# Fitting an antibody Fv to a YCII-related domain

The surface this antibody Fv covers is made of helical stretches, the loops beside them and a little strand, with hydrophobic side chains lying among polar and charged ones. It belongs to our target, a YCII-related domain-containing protein.

Target sequence: MSTEYNVVVFDKPNVDRLKVRSQHLAGIVSAVNSGVLTLGGAIYHDEAKTKFAGSTLQVAANSKQEVIDFLKTDVYYKEGIWDLDNAIIHPVGLAVRLPKKLDGVPDSFYNV

Starting design: VH: EVTLKESGPALVKPTQTLTLTCTFSGFTGSLSDIDVGWIRQPPGKALEWLANIYTANEKAYNPSLKNRLTISKDTSKNQVVLTMTNMDPVDTATYYCAREFLGFFYVWGQGTMVTVSS VL: DIQMTQSPSSLSASVGDRVTITCLASEDINKVLAWYQQKPGKAPKLLIYAAPYLQSGVPSRFSGSGSGTDYTLTISSLQPEDFATYYCQQGYDTDYTFGGGTKVEIK

Modelled complex:
């Protein structure tokens, strides 16, 4: 029996996630297909969306420690991008989740 | 359904600057939320990636061409623009724009043929 | 940058044949590999992404496999509409590279 956890993790100062972003995104496909990652996206510095600031995720796990272990498998942790020590991680109960496809995402990505 | 269409000159003289525009239609979102790339193909030859522009307005260029390429977005016009300086006959190719997702190009324009000759 | 070596460069096959195309990366690309189909005068079309995942609307006779540096596109029973040139592409680094292509011709 698993619980969904809300995760907010910011990038460390003076890092460039773009250099490993495609490696990170490939890991997302596996996590989505296994049902571990139920929401994922970038946090931006401001409304202009011109600079990455971190990541927001929903992670299905049996404990907070399992969420931390999952995040540590990510290239963003391994390459020193994420400030995991200061991540915000809480179990959540979702009341609303809209069944909305995102622009630019292939249909086959949603048919996991 | 989202479509992309490349536009620009069919003929360019050597040393001139090429400007290509990729126009999105059928798109209800913002270009600020998608990644876009440019790829070219010389006649009878393989595909060659040129440049990407990402959601955070970050840019990546083919290292062998980076001093000749500039990519930008014009979100008000739903356009992505590529410029390539100092054109040479070897740059004769069909130029494609495409939407990028997770390192792959899943929606392509029809392409525009650019011939470089005197 | 990561070099993609595609083989064979061309092949001839009959309708109904099983066709296998290979793509070798110069370094580990962790399944960040796509296959495109291109017919003469047309833009490339994404067939397979992230190594085994089939793009929407692509027939199930197409399949992808592989890991690390070695990747394969298989067409289980070749159809008349499958005569085209096929390209692999790595998206692992931001310096994306394509294979040289494989032209599949009717025998």
């Amino acid at each position: 029996m698993s619980t969904e956890y809300n995760v907010v993790v910011f990038d460390k100062p003076n890092v460039d996630r773009l250099k490993v972003r495609s490696q990170h995104l490939a890991g997302i496909v596996s996590a989505v297909n296994s049902g571990v990652l139920t929401l994922g996206g970038a946090i931006y510095h401001d409304e202009a969306k011109t600079k990455f600031a971190g990541s927001t995720l929903q992670v299905a796990a049996n404990s907070k420690q399992e969420v931390i272990d999952f995040l540590k498998t990510d290239v963003y942790y391994k390459e020193g991008i994420w400030d995991l020590d200061n991540a915000i991680i809480h179990p959540v109960g979702l009341a609303v989740r809209l069944p909305k496809k995102l622009d630019g995402v292939p249909d086959s990505f949603y048919n996991v | 359904e989202v479509t992309l269409k490349e536009s620009g000159p069919a003929l360019v003289k050597p040393t001139q600057t090429l400007t290509l525009t990729c126009t999105f239609s059928g798109f209800t979102g913002s270009l600020s939320d998608i990644d876009v790339g440019w790829i070219r193909q010389p006649p009878g030859k393989a595909l060659e990636w040129l440049a990407n522009i990402y959601t955070a307005n970050e840019k990546a260029y083919n290292p062998s061409l980076k001093n000749r390429l500039t990519i930008s977005k014009d979100t008000s016009k739903n356009q992505v623009v590529l410029t390539m300086t100092n054109m040479d006959p070897v740059d004769t190719a069909t130029y494609y724009c495409a939407r990028e997702f997770l390192g792959f190009f899943y929606v392509w324009g029809q392409g525009t043929m650019v011939t470089v000759s005197s | 940058d990561i070099q993609m070596t595609q083989s064979p460069s061309s092949l001839s096959a009959s309708v109904g044949d099983r066709v296998t195309i290979t793509c070798l990366a110069s370094e580990d690309i962790n399944k960040v590999l796509a296959w495109y189909q291109q017919k003469p005068g047309k833009a490339p079309k994404l067939l397979i992404y992230a190594a085994p995942y089939l793009q929407s609307g692509v027939p199930s006779r197409f399949s992808g496999s592989g890991s690390g540096t070695d990747y394969t596109l298989t067409i289980s029973s070749l159809q008349p509409e499958d005569f085209a040139t096929y390209y692999c592409q790595q998206g692992y680094d931001t310096d994306y590279t394509f294979g040289g292509g494989t032209k599949v011709e009717i025998k």

HC and LC mark the binder's heavy- and light-chain residues, and residues without either prefix are the target's. Numbering is sequential along each chain and follows no antibody scheme. Every structure and outcome here is a computed prediction, untested by experiment. Each candidate is made from the working design, the best so far, and compared with it.

## HC R99→N, LC V32→Y and LC Y53→R

Do HC R99→N, LC V32→Y and LC Y53→R impair binding to the target?

Prediction: Yes, binding is impaired.

In the starting design, LC V32 rests against A26 and LC Y53 against V29, while HC R99 only grazes D103 and G104. The candidate cannot be placed reliably, so its contacts are unknown. Added bulk and charge may suit that small hydrophobic patch poorly, but no replacement is tested alone.

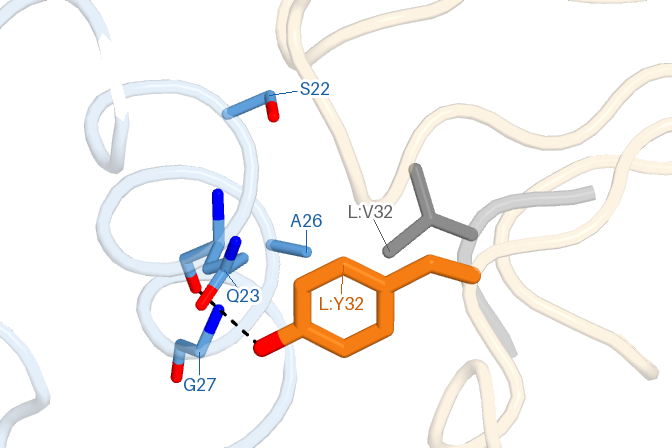
LC V32→Y beside target S22, Q23, A26 and G27, with the old side chain gray, the new one orange and target residues blue. Each close-up shows one of several predicted models, with close polar atoms joined by dashes; the text goes by what most predictions agree on, which may be fewer bonds.

## HC D33→Q and LC S56→T

Do HC D33→Q and LC S56→T make this Fv a better binder?

Prediction: No, a worse one.

HC D33 forms a salt bridge with K49, whereas LC S56 just brushes D107 and S108. The new arrangement is uncertain. Since neutral glutamine cannot form a salt bridge, the lost charge is the likelier cause.

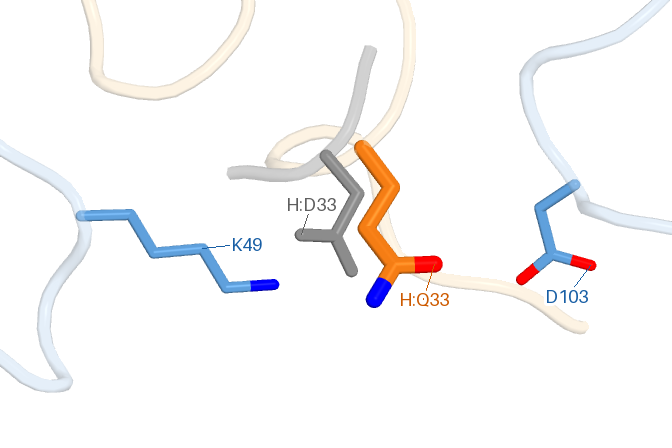
HC D33→Q with target K49 and D103.

## HC I34→E and HC F101→L

Is pairing HC I34→E with HC F101→L harmful or helpful?

Prediction: Very harmful, apparently.

HC F101 lies against V105, P106 and F109, and HC I34 has no consistent target contact. No dependable complex emerges afterward. Leucine may cover the patch less well than a ring, or glutamate may disturb the antibody's own fold.

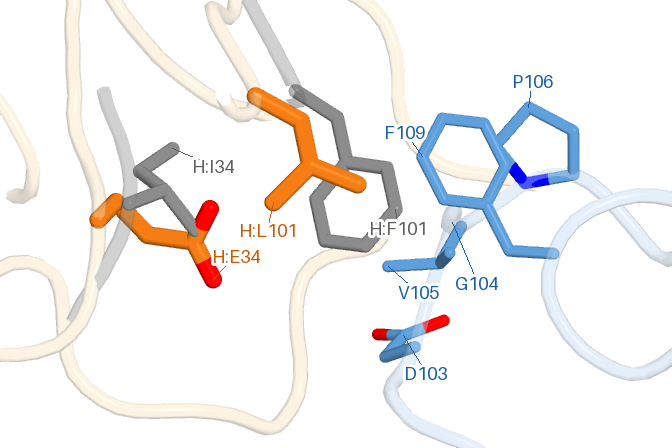
HC F101→L and HC I34→E with target D103 through P106 and F109.

## HC D35→E and LC Y92→E

Do HC D35→E and LC Y92→E weaken binding?

Prediction: Yes, they weaken it.

HC D35 makes a salt bridge with R21. LC Y92 hydrogen-bonds to S22 through its backbone, and both leans on and hydrogen-bonds to Q23. The candidate's contacts are unresolved, but a longer acid could misalign the bridge, and losing the ring could cost packing.

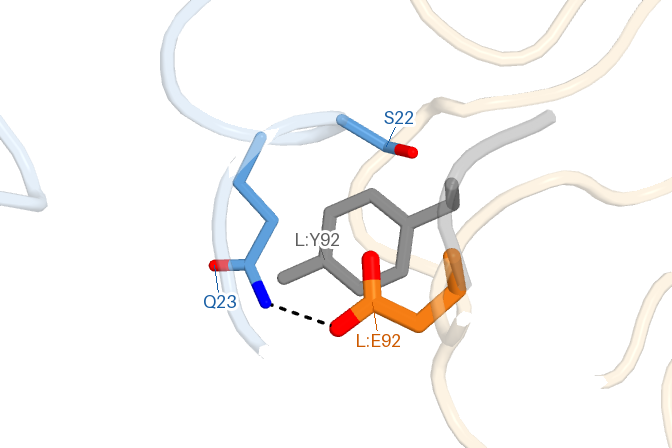
LC Y92→E with target S22 and Q23.

## HC F101→L and LC L54→Y

Do HC F101→L and LC L54→Y give a better binder?

Prediction: No, a far worse one.

LC L54 scarcely reaches S108 beforehand, and the new complex is too uncertain to read. HC F101→L has now fared badly with different partners, which suggests, without isolating it, that the ring against V105, P106 and F109 matters.

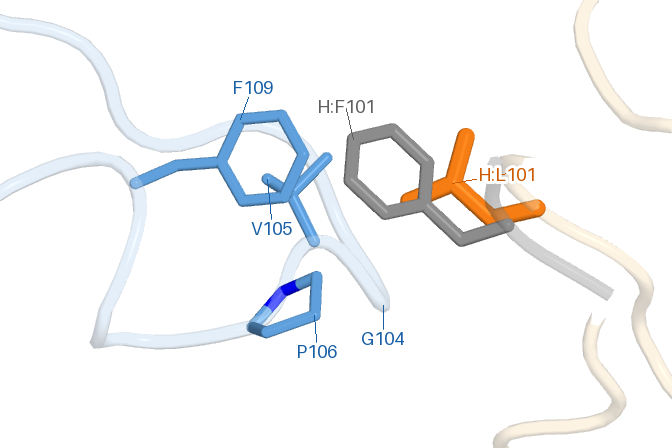
HC F101→L with target G104, V105, P106 and F109.

## HC G29→Q, HC Y106→V and LC G91→S

Are HC G29→Q, HC Y106→V and LC G91→S harmful or helpful?

Prediction: Helpful, apparently.

HC Q29 and LC S91 keep their predecessors' backbone hydrogen bonds to D103 and S22, respectively. HC V106 stays against P106 but lacks tyrosine's bond to the G104 backbone. Elsewhere, HC T28 gains a backbone bond to D103, HC L102 and LC Y49 settle against V29, and LC Y92 loses its bond to S22. The benefit may therefore lie in the surrounding fit. All three replacements enter the working design.

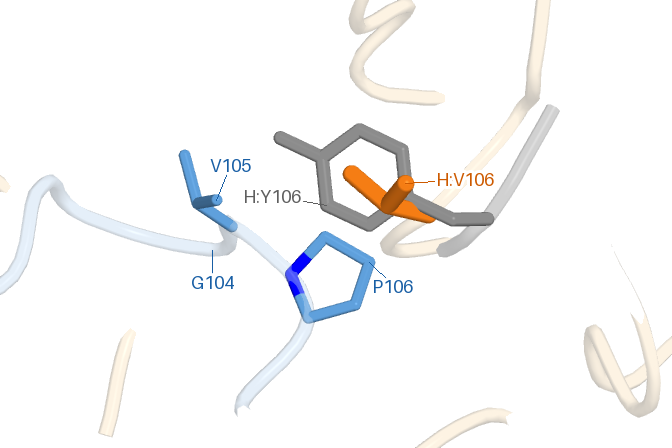
HC Y106→V with target G104, V105 and P106.

## HC S32→T

Does HC S32→T impair binding?

Prediction: No; binding is left essentially intact.

Serine and threonine both merely skim K49, so the extra methyl group seems to have little to do. LC T94 loses its packing against L18, and the working design keeps serine.

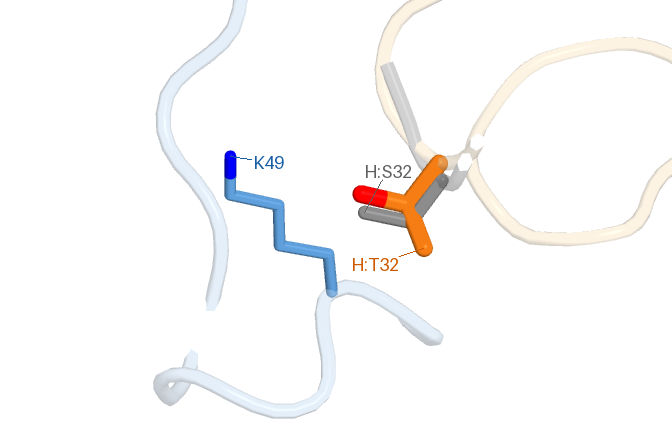
HC S32→T with target K49.

## HC K59→W

Does HC K59→W make this a better binder?

Prediction: No, it's hardly different.

Tryptophan, like lysine, only brushes L18, and HC L102 slips off V29. A large ring presumably adds little so far from the target. Lysine stays.

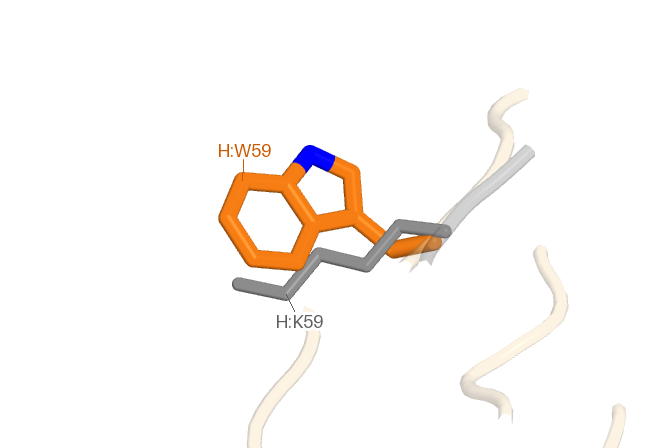
HC K59→W, with no target residue near enough to draw.

## HC K59→L, HC L102→Q and LC T94→Q

Do HC K59→L, HC L102→Q and LC T94→Q harm or help?

Prediction: They appear to harm.

HC L102 nestles against L25, V29 and F109; glutamine retains only L25. LC T94 lies against L18 and K19, while LC Q94 merely grazes L18 and S22. HC position 59 remains marginal. A polar amide in a hydrophobic patch is a plausible cost, though the lost LC packing may contribute.

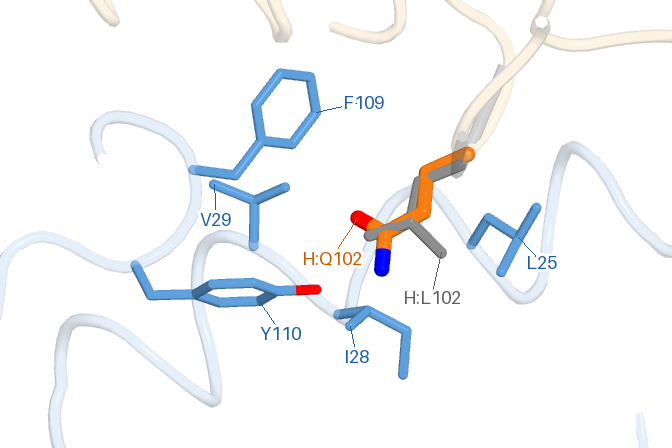
HC L102→Q with target L25, I28, V29, F109 and Y110.

## HC Q29→Y and HC F101→I

Do HC Q29→Y and HC F101→I impair binding?

Prediction: Yes, severely.

The working design has the HC Q29 backbone bonded to D103 and the HC F101 ring against V105, P106 and F109. The candidate has no trustworthy placement. Isoleucine, like leucine, may be a poor substitute for a flat ring, although the new tyrosine could share the blame.

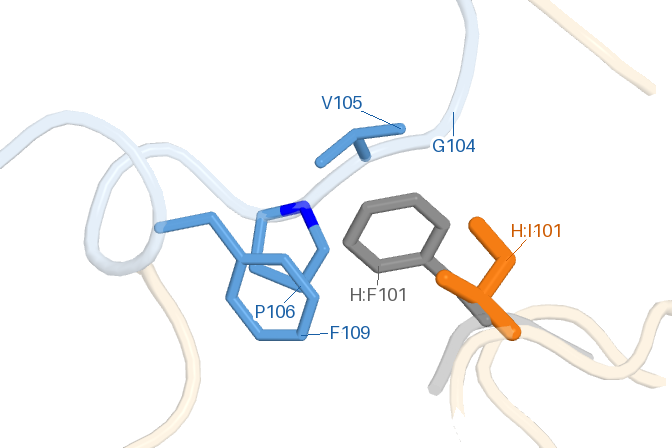
HC F101→I with target G104, V105, P106 and F109.

## HC R99→K and HC E100→D

Do HC R99→K and HC E100→D improve this binder?

Prediction: No, it's much the same.

HC K99 preserves the hydrogen bond that arginine now makes to the D103 backbone. The shorter HC D100 gives up glutamate's salt bridge with R21, suggesting that this bridge is dispensable. A backbone bond to S22 also shifts from LC S91 to LC Y92. Neither replacement is kept.

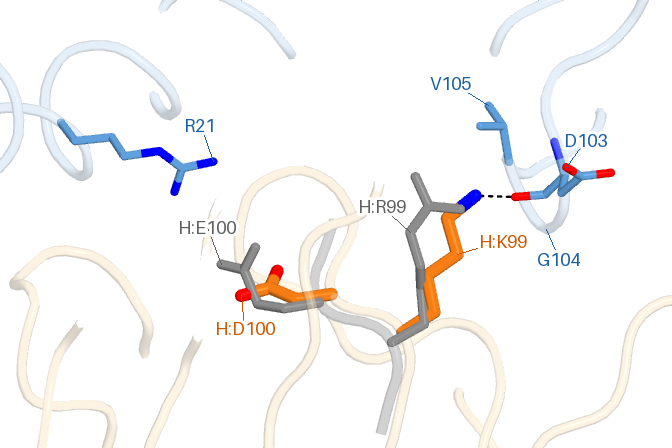
HC R99→K and HC E100→D with target R21, D103, G104 and V105.

## LC S91→I and LC Y92→N

Are LC S91→I and LC Y92→N harmful or helpful?

Prediction: Neither, apparently.

LC I91 trades serine's backbone bond to S22 for packing on the same residue. LC N92 loses tyrosine's contact with Q23 and hardly meets S22. This polar edge seems tolerant, or the changes offset each other. The working design stands.

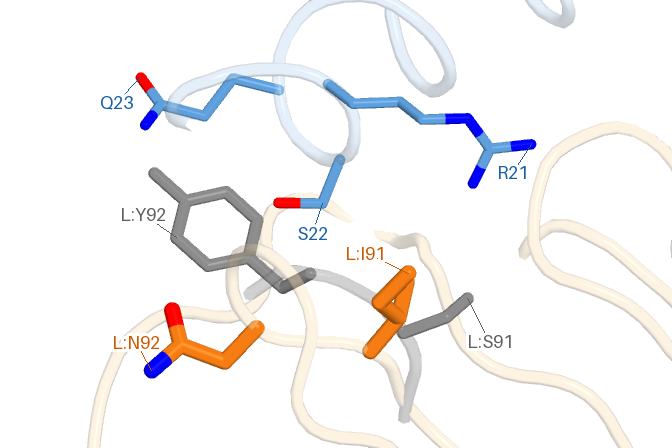
LC S91→I and LC Y92→N with target R21, S22 and Q23.

## HC T55→L and HC G103→V

Do HC T55→L and HC G103→V impair binding?

Prediction: No, they improve it.

HC L55 gives up threonine's hydrogen bond to Y44 but still lies against that ring and now reaches F52. Where glycine only skims R21 and L25, HC V103 presses against S22 and L25. HC D33 gains a hydrogen bond to Y44 and HC L102 swaps V29 for I28, while HC E58 leaves F52 and HC E100 loses its bridge to R21. Added hydrophobic packing plausibly outweighs the losses, and both replacements are carried forward.

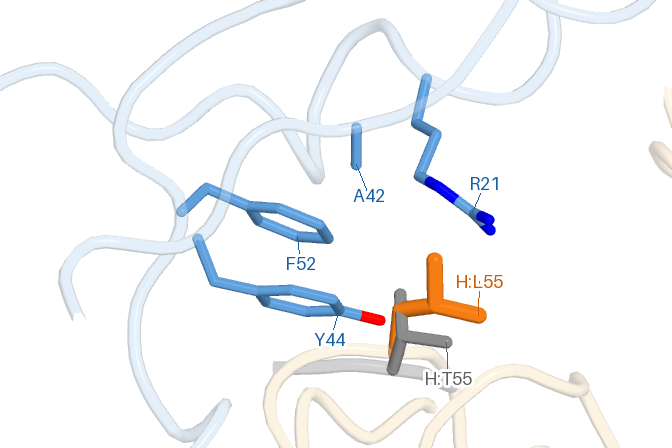
HC T55→L with target R21, A42, Y44 and F52.

## HC A56→F and LC S91→R

Do HC A56→F and LC S91→R make a better binder?

Prediction: No, a much worse one.

HC F56 extends alanine's contacts with K51 and F52 to Y44, K49 and T50, and new packing appears at G104 and V29. Yet LC R91 loses serine's backbone bond to S22, HC D33 its bond to Y44, and HC Y54 its contact with R21. The ring may displace its neighbors, or arginine may sit badly near the positive R21. Broader contact need not mean better fit.

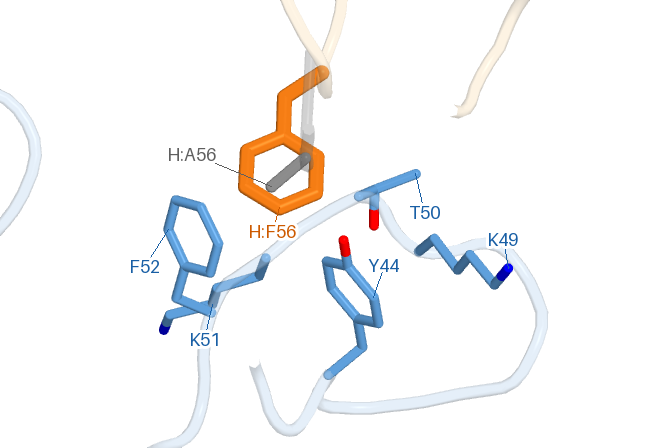
HC A56→F with target Y44 and K49 through F52.

## LC Q55→V

Is LC Q55→V harmful or helpful?

Prediction: Helpful, it seems.

Both side chains rest on P106, but compact, nonpolar valine may suit the proline ring better. Next door, LC S56 gains hydrogen bonds with S108 as LC Y49 loses its own, and HC F101 reaches target L102. Tested alone, this replacement earns the credit, even if its effect is partly indirect, and it joins the working design.

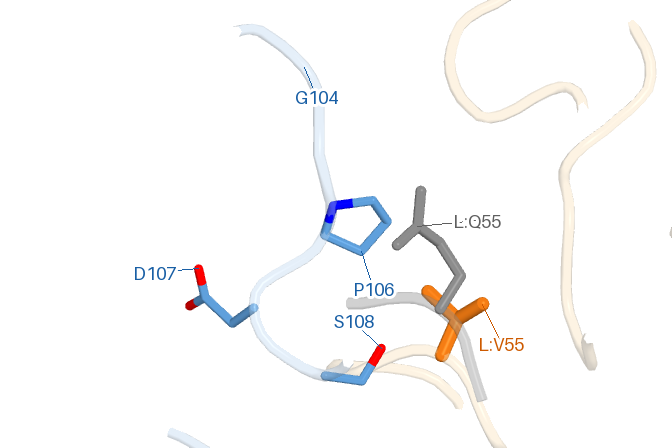
LC Q55→V with target G104, P106, D107 and S108.

## LC Y92→Q and LC D93→A

Do LC Y92→Q and LC D93→A weaken binding?

Prediction: No; binding stays about the same.

LC Q92 loses tyrosine's packing on Q23 and backbone bond to S22, only brushing Q23 and A26. LC position 93 scarcely meets S22 either way. LC L54 gains a backbone bond to S108, while HC L102 leaves L25 and F109 and LC Y49 leaves V29. The contacts do not explain why these losses cost so little. The pair is not adopted.

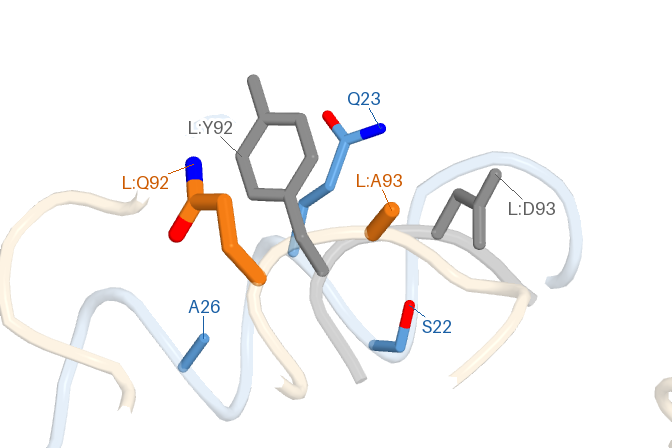
LC Y92→Q and LC D93→A with target S22, Q23 and A26.

## HC F101→Y and HC F104→W

Do HC F101→Y and HC F104→W make this Fv a better binder?

Prediction: Yes, they do.

HC Y101 keeps phenylalanine's contacts with target L102, V105 and F109. HC W104 lies against V29 and F109, which the smaller ring only grazes. LC Y49 regains packing and hydrogen bonding with S108, and LC Y53 leaves N33. Tryptophan's reach is an attractive explanation, but neither replacement is isolated. Both are kept.

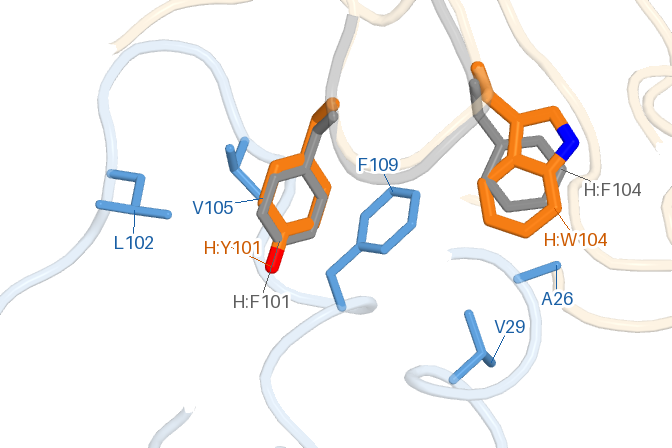
HC F101→Y and HC F104→W with target A26, V29, L102, V105 and F109.

## HC Q29→H, HC V103→H and HC V106→Q

Are HC Q29→H, HC V103→H and HC V106→Q harmful or helpful?

Prediction: Strongly harmful, apparently.

By now HC Q29 lies against target L102 and D103 and hydrogen-bonds to the latter. HC V103 covers S22 and L25, and HC V106 covers P106 and F109. No reliable arrangement is found for the candidate. Larger, polar side chains may fit the valine sites poorly, and losing HC Q29 may add to the damage.

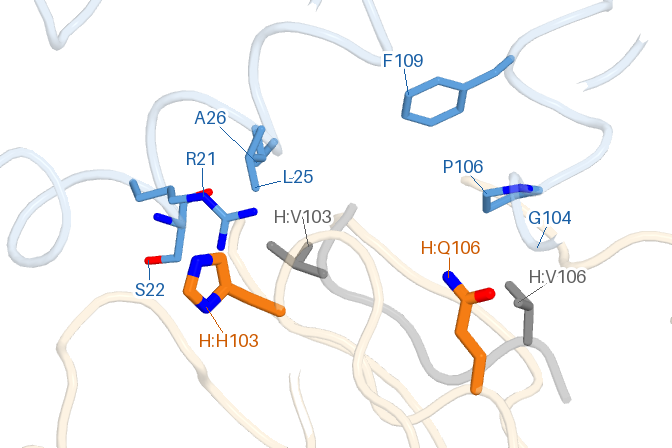
HC V103→H and HC V106→Q with target residues including S22, L25, P106 and F109.

## The resulting design

The best design overall is the candidate that introduces HC F101→Y and HC F104→W. It also carries HC G29→Q, HC T55→L, HC G103→V, HC Y106→V, LC Q55→V and LC G91→S. It is predicted to be far better than the start, and its interface is modelled with confidence.

Final design: VH: EVTLKESGPALVKPTQTLTLTCTFSGFTQSLSDIDVGWIRQPPGKALEWLANIYLANEKAYNPSLKNRLTISKDTSKNQVVLTMTNMDPVDTATYYCAREYLVWFVVWGQGTMVTVSS VL: DIQMTQSPSSLSASVGDRVTITCLASEDINKVLAWYQQKPGKAPKLLIYAAPYLVSGVPSRFSGSGSGTDYTLTISSLQPEDFATYYCQQSYDTDYTFGGGTKVEIK

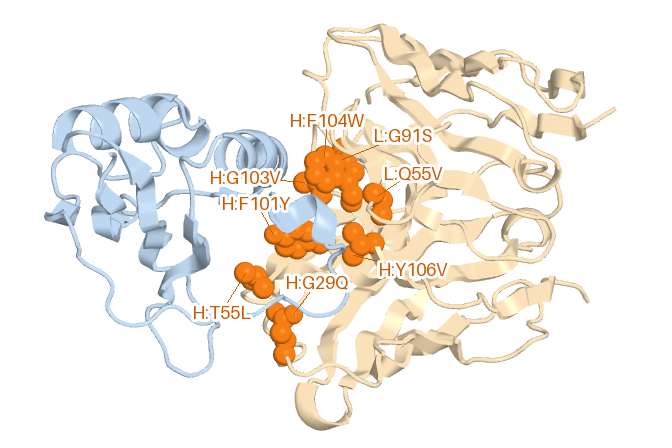
The whole final complex, with the target pale blue, the binder pale orange and side chains that differ from the start as orange spheres.

## What does this target want from a binder?

The predictions favor a hydrophobic third HC loop spread over target L25, I28, V29, V105, P106 and F109. That means an aromatic ring at HC 101, leucine at HC 102, valines at HC 103 and HC 106, and tryptophan at HC 104. They also favor leucine at HC 55 against F52 and valine at LC 55 against P106. Only that last preference rests on a lone replacement; the others are inferred from combinations.

Around this core, the favored designs keep HC D33 and HC D35 opposite K49 and R21. HC T28, HC Q29 and HC R99 hydrogen-bond to D103, as LC Y49 and LC S56 do to S108. HC 32, HC 59, LC 92 and LC 93 tolerate some change but show no predicted gain.

The predictions argue against aliphatic replacements at HC 101, polar ones at HC 102, HC 103 or HC 106, altering the salt-bridging aspartates, and combining a bulky ring at HC 56 with arginine at LC 91. They favor filling the hydrophobic surface closely while keeping those charge pairs in place.